The target was the transcriptional regulator MraZ.

Target sequence: MFLSTFEKQLDSKRRIVVPQEFRAAVSGPFDGIFCFPSIEADCLEAGGKALFDRYQAVIEEMPFGDPTRTALETSILGGMAKLTFDTAGRITLPDHLCDMFGLTDSVAVVGMGERFQIWSREAFQAHRAQQRDLAREGLAALRAQQRAAKFAGGAA

Starting minibinder sequence: SAREVALAIIERKLEKSEKIVAGPDISEQERNFVIMLVSRAKLLIRQNGIPEDQKEEFEKRMEEVEKKIQ

Every structure and binding outcome described here was computed, and none was measured.

A2P+V5T: no appreciable change in predicted binding. On the binder's first helix, A2 had rested against target A126 and Q130, and proline kept only the A126 contact. Threonine, close to valine in size and branching, still touched target E122 and A126, which may explain the tolerance. The starting design remained the parent, the best design so far and the basis for the next candidate.

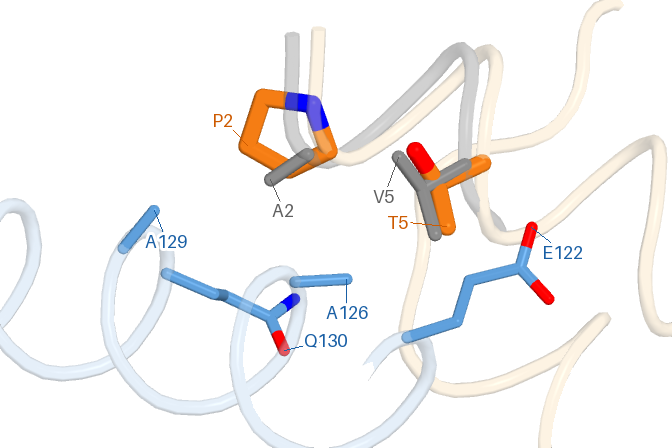
A2P+V5T beside target E122, A126 and Q130, with old side chains in gray, new ones in orange and target residues in blue. These views use one predicted model apiece and draw its polar contacts as dashes; the discussion ignores those that don't recur across predictions.

The binder was altered by A2L, and its predicted grip loosened greatly. With leucine replacing the alanine against target A126 and Q130, the candidate could not be placed reliably on MraZ. Since compact proline had been tolerated, leucine probably needed more room than this stretch of target helix offered.

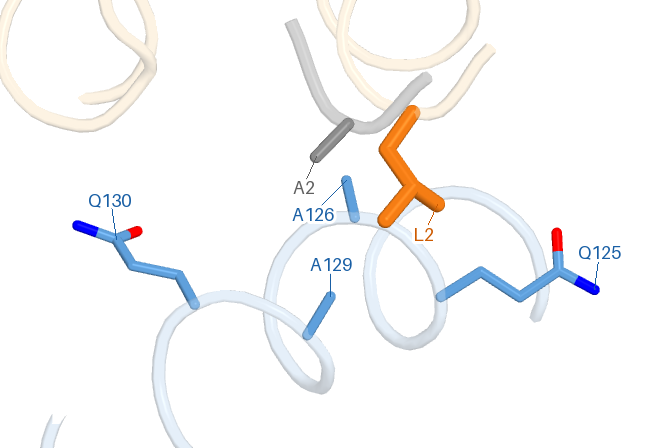
A2L beside target Q125, A126, A129 and Q130.

The sequence containing L7M was predicted to bind about as tightly as the parent. Neither leucine nor methionine made a lasting contact with the target, so this exchange of hydrophobic side chains apparently lay outside the interface. It was not kept.

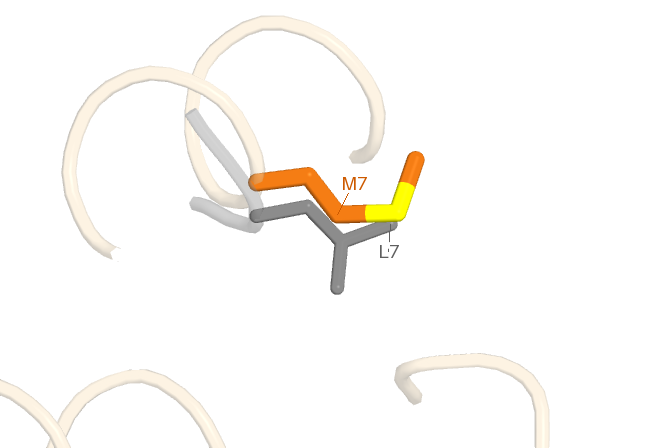
L7M, with no target residue near enough to be drawn.

In the A2E+I9M candidate, the modelled hold was far weaker. Binder A2 had touched target A126 and Q130, and I9 had lain against target A123, but now no dependable binding arrangement emerged. A bulky charge at position 2 or a longer, more flexible chain at position 9 could each have suited these small alanine surfaces poorly.

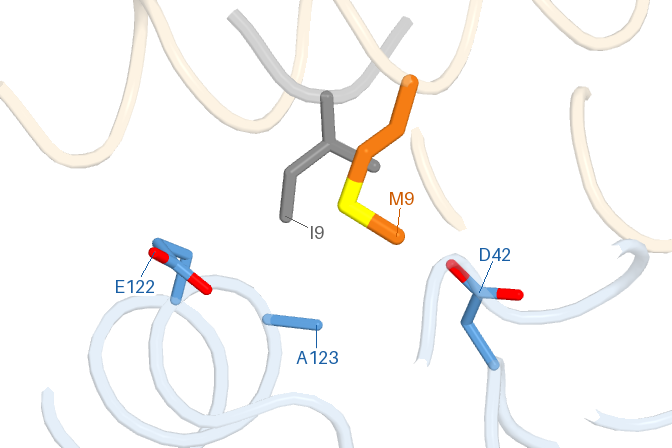
I9M near target D42, E122 and A123.

K13R: a much worse predicted binder. Binder K13 had formed a salt bridge with target D42 and a hydrogen bond to the backbone of target M100. Arginine preserved the charge, yet left the binder's position uncertain. Its broad, flat tip may not have fitted where lysine's small amino group reached both partners.

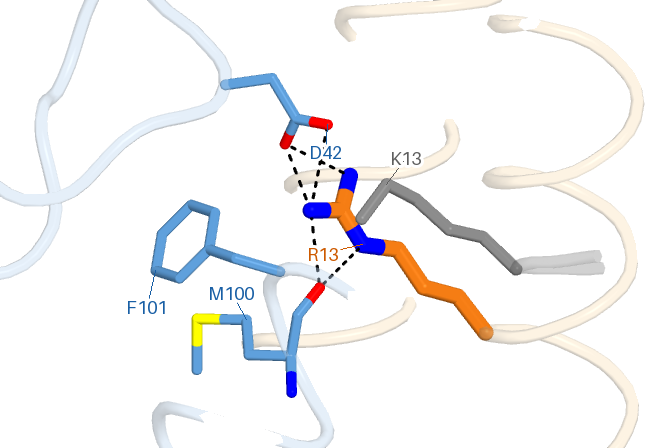
K13R beside target D42, M100 and F101.

Changing the binder by V5S+I9L sharply loosened its computed grip. The parent's V5 had covered target E122 and A126, with I9 against target A123, whereas the candidate had no convincing placement. Serine removed nonpolar surface and leucine moved a branch point, and either could have spoiled the fit between helices.

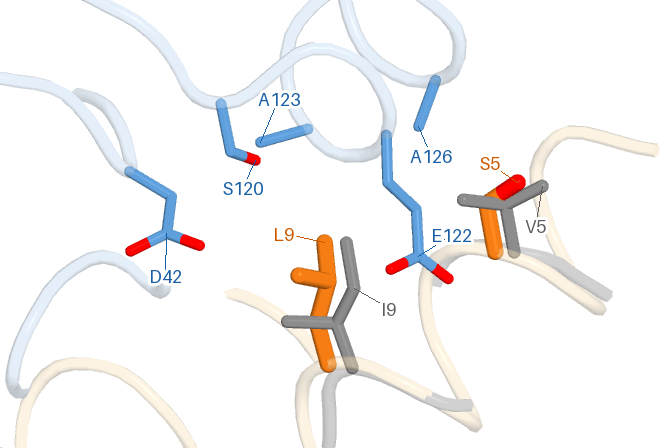
V5S+I9L near target D42, E122, A123 and A126.

The sequence containing A8R+S39Y was predicted to bind more tightly, and it became the parent. Neither original residue had engaged the target consistently. Now binder R8 joined R12 in pairing with the negative charge of target E122, while Y39, on the binder's second helix, hydrogen-bonded to the backbone of target I39. The longer side chains seemed to bridge gaps, though their separate contributions were unknown.

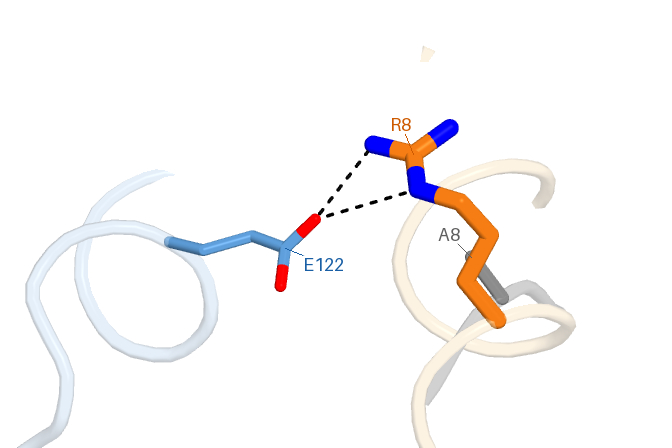
A8R beside target E122.

In the R40L candidate, the predicted hold was far stronger, and the mutation was carried forward. Binder R40 had hydrogen-bonded to the backbone of target S38 and A41 and formed a salt bridge with target D42. Leucine gave these up but stayed against target M100 and F101. Elsewhere, binder I35, M36 and Y39 gained contacts with target A71, L72 and T68, respectively. Burying a charge is costly even when it has polar partners, so leucine plausibly suited this hydrophobic patch better and let the helix settle differently.

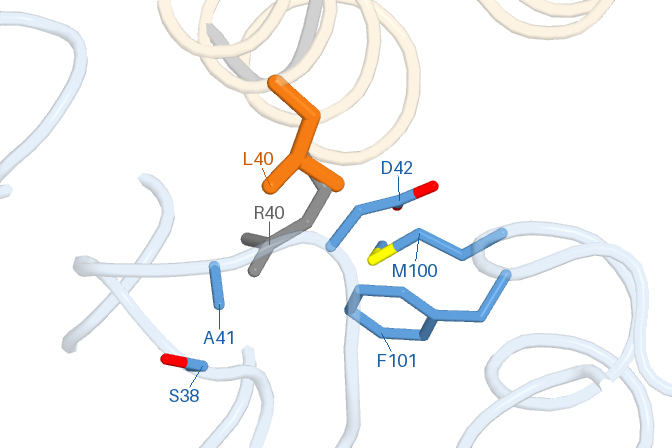
R40L among target S38, A41, D42, M100 and F101, with the old binder superimposed on the new pose.

I9Y+M36W: a far worse binder by prediction. In the parent, I9 had touched target A123, and M36 had nestled among target A71, L72 and M100. With large aromatic rings at both positions, no trustworthy complex emerged. Crowding was a likely cause, but it could have arisen at either site.

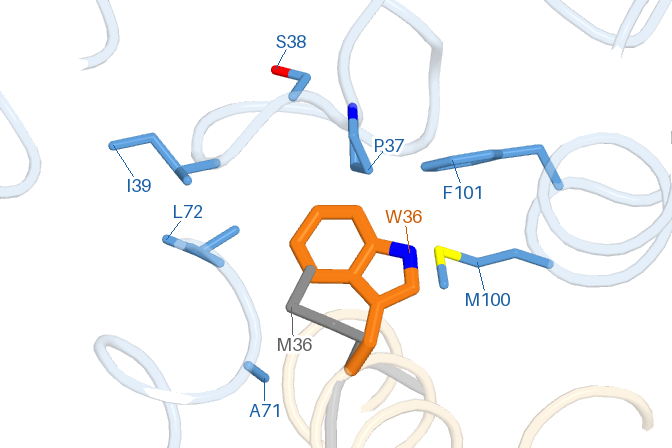
M36W near target P37, A71, L72 and M100, with the candidate superimposed on the parent's pose.

The binder was altered by N48Y, which tightened its predicted grip and gave the next parent. Asparagine had only grazed target Q130. Tyrosine lay against target A126 and Q130 and hydrogen-bonded to the backbone of target H127. A broad ring with a polar tip apparently supplied both the surface and the reach that asparagine lacked.

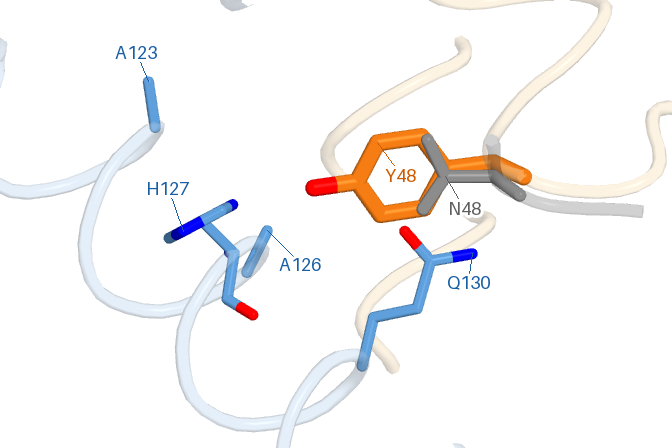
N48Y beside target A123, A126, H127 and Q130.

The sequence containing V5A+R8A bound far more loosely in the prediction. Binder position 5 moved from target E122 and A126 to L134, and position 8 traded its salt bridge with target E122 for contact with Q130. Binder K16 also lost its hydrogen bond to the backbone of target D99. The new partners suggested that trimming both side chains let the first helix slip along the target.

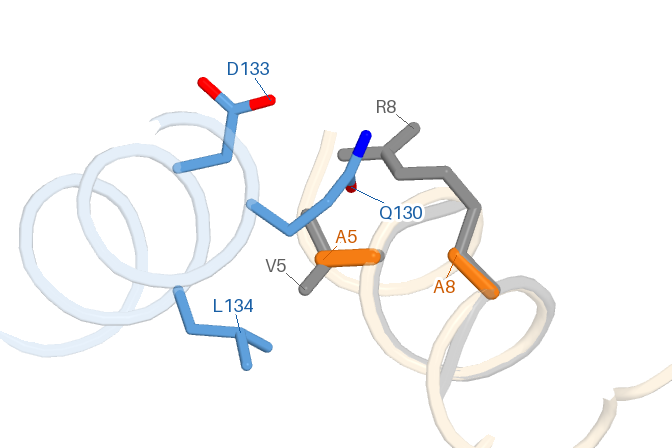
V5A+R8A near target Q130, D133 and L134, with the old binder superimposed on the new pose.

In the K13S candidate, the computed hold was much weaker. The binder no longer had a well-defined position on the target. Serine could form hydrogen bonds, but it was uncharged and probably too short to replace lysine's links to target D42 and the M100 backbone.

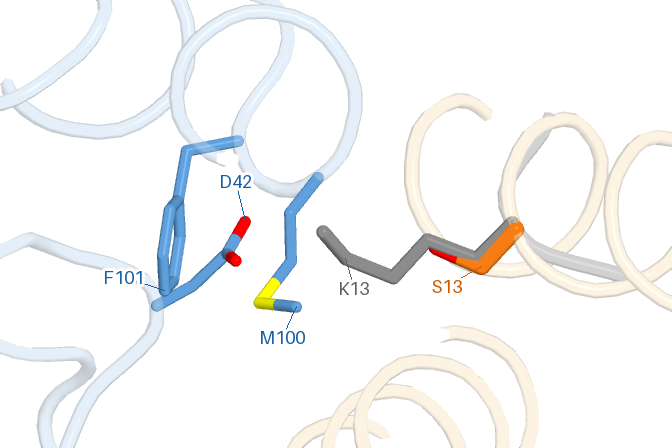
K13S near target D42, M100 and F101, overlaid on the parent's pose.

K13V: a far poorer predicted binder. Valine offered neither a charge for target D42 nor a side-chain hydrogen bond for the target M100 backbone, and the placement was again unreliable. Together with arginine and serine, it suggested that this site needed lysine's particular combination of length, charge and a compact tip.

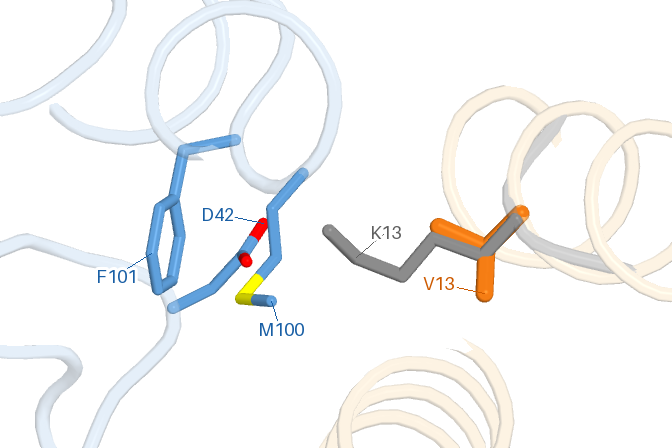
K13V near target D42, M100 and F101, overlaid on the parent's pose.

Altering the binder by Y39H left its modelled grip about as it was. Histidine kept the hydrogen bond to the backbone of target I39 but lost tyrosine's packing against that residue. That packing therefore seemed dispensable when another polar ring supplied the bond. The parent retained Y39.

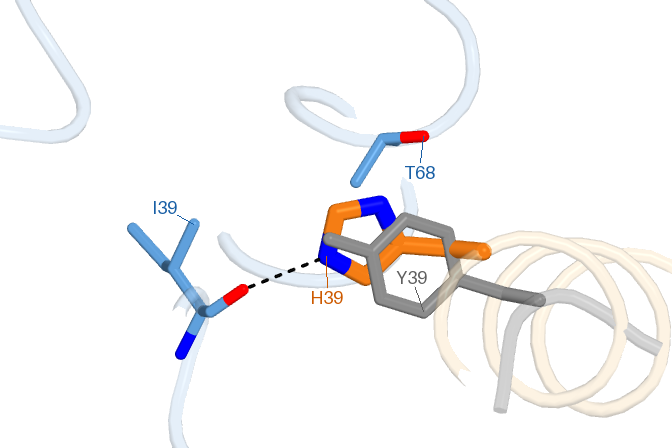
Binder mutation Y39H beside target I39 and T68.

The sequence containing R12A+M36E was predicted to bind more loosely. Alanine removed the salt bridge from binder R12 to target E122. Binder M36, which in this parent touched target P37 and M100, became a glutamate that touched only M100. The cost could have come from the lost charge pair, the new charge on a nonpolar surface, or both.

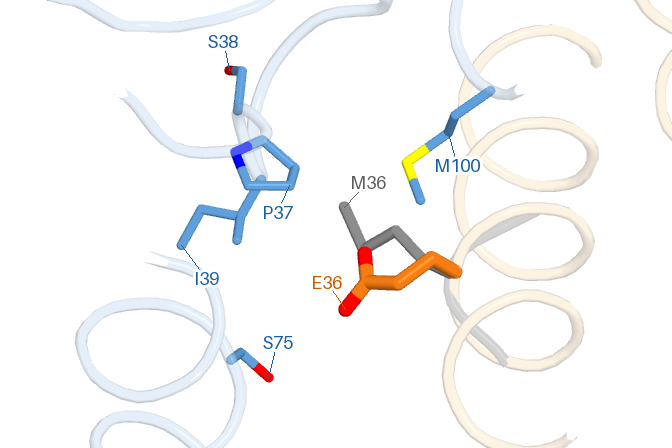
M36E near target P37, S38, I39 and M100.

In the L37M+Y48F candidate, the predicted hold was essentially unchanged, so the parent stayed. Methionine took over leucine's contact with target M100. Phenylalanine still lay against target A126 and Q130, without the hydrogen bond to the H127 backbone. This hinted that the ring mattered more than the hydroxyl at binder position 48, although the mutations could have offset each other.

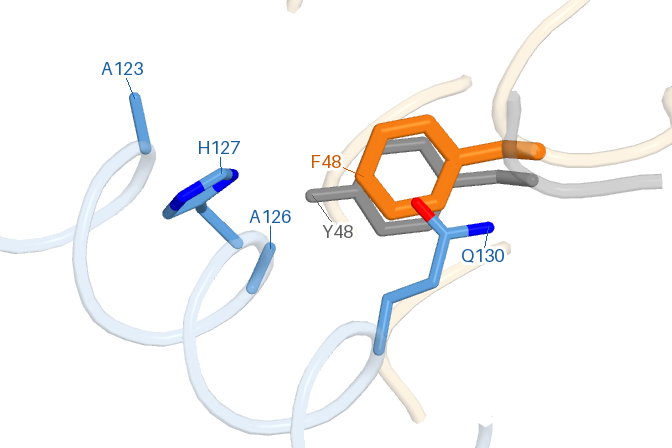
Y48F beside target A123, A126, H127 and Q130.

L37Q: a worse predicted binder. Glutamine still touched target M100 as leucine had, but nearby binder L40 lost its own contact with that methionine. Given that methionine had been tolerated at position 37, the polar amide probably disturbed a shared hydrophobic cluster.

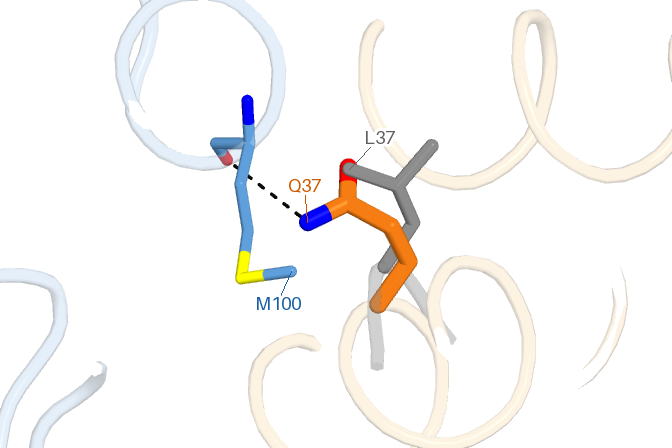
L37Q beside target M100.

The binder was altered by V5N+L40V, and its computed grip loosened drastically. Binder V5 had rested on target E122 and A126, and L40 on target M100 and F101, but the candidate found no clear binding position. Asparagine may have been too polar or the wrong shape, or valine too short to fill leucine's place.

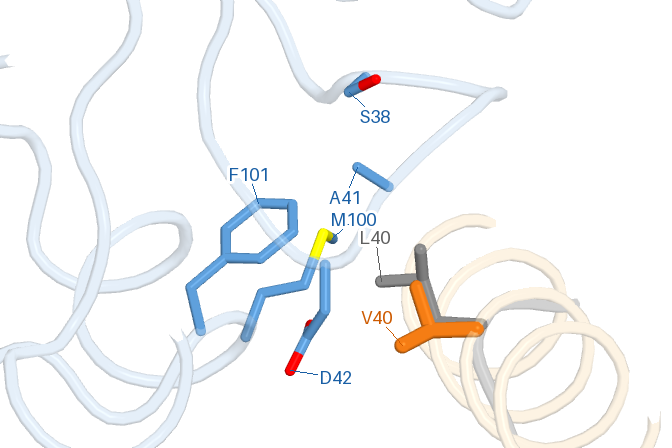
L40V near target D42, M100 and F101, overlaid on the parent's pose.

The best design overall carried A8R+S39Y+R40L+N48Y. It was predicted to bind far better than the starting design, with a confidently modelled interface.

Final sequence: SAREVALRIIERKLEKSEKIVAGPDISEQERNFVIMLVYLAKLLIRQYGIPEDQKEEFEKRMEEVEKKIQ

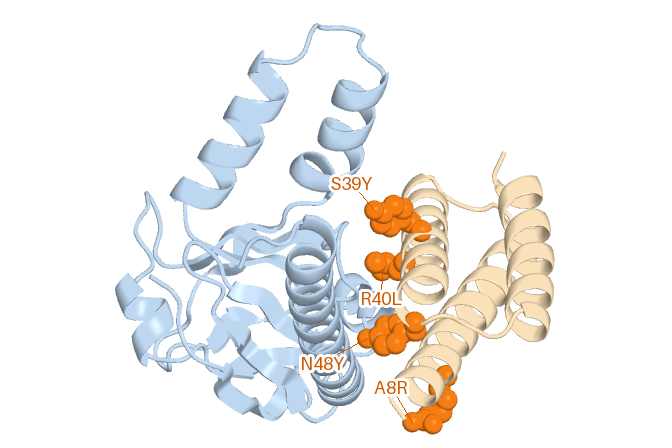
The final complex, with the target in pale blue, the binder in pale orange and the side chains from A8R+S39Y+R40L+N48Y as orange spheres.

Against MraZ, the predictions favored a hydrophobic face on the binder's second helix, with F33, M36, L37 and L40 gathered around target M100. Leucine in place of arginine at position 40 gave the clearest gain, and position 37 accepted leucine or methionine. Binder L43, L44 and Q47 lined the target loop from E40 to D42, though they were never varied. Rings suited the flanking sites: tyrosine or histidine at binder position 39 for the target I39 backbone, and tyrosine or probably phenylalanine at 48 for target A126 and Q130.

On the first helix, the predictions favored lysine at 13 for target D42 and the M100 backbone, and compact residues at 2 and 5 against target A126. Arginines at 8 and 12, facing target E122, and isoleucine at 9 were supported only by paired mutations. The changes to avoid were replacing binder K13, even with arginine, adding bulk at 2 and putting a polar side chain at 37. Less certainly, the predictions also disfavored shrinking positions 5 or 40, and placing a large ring or a negative charge at 36.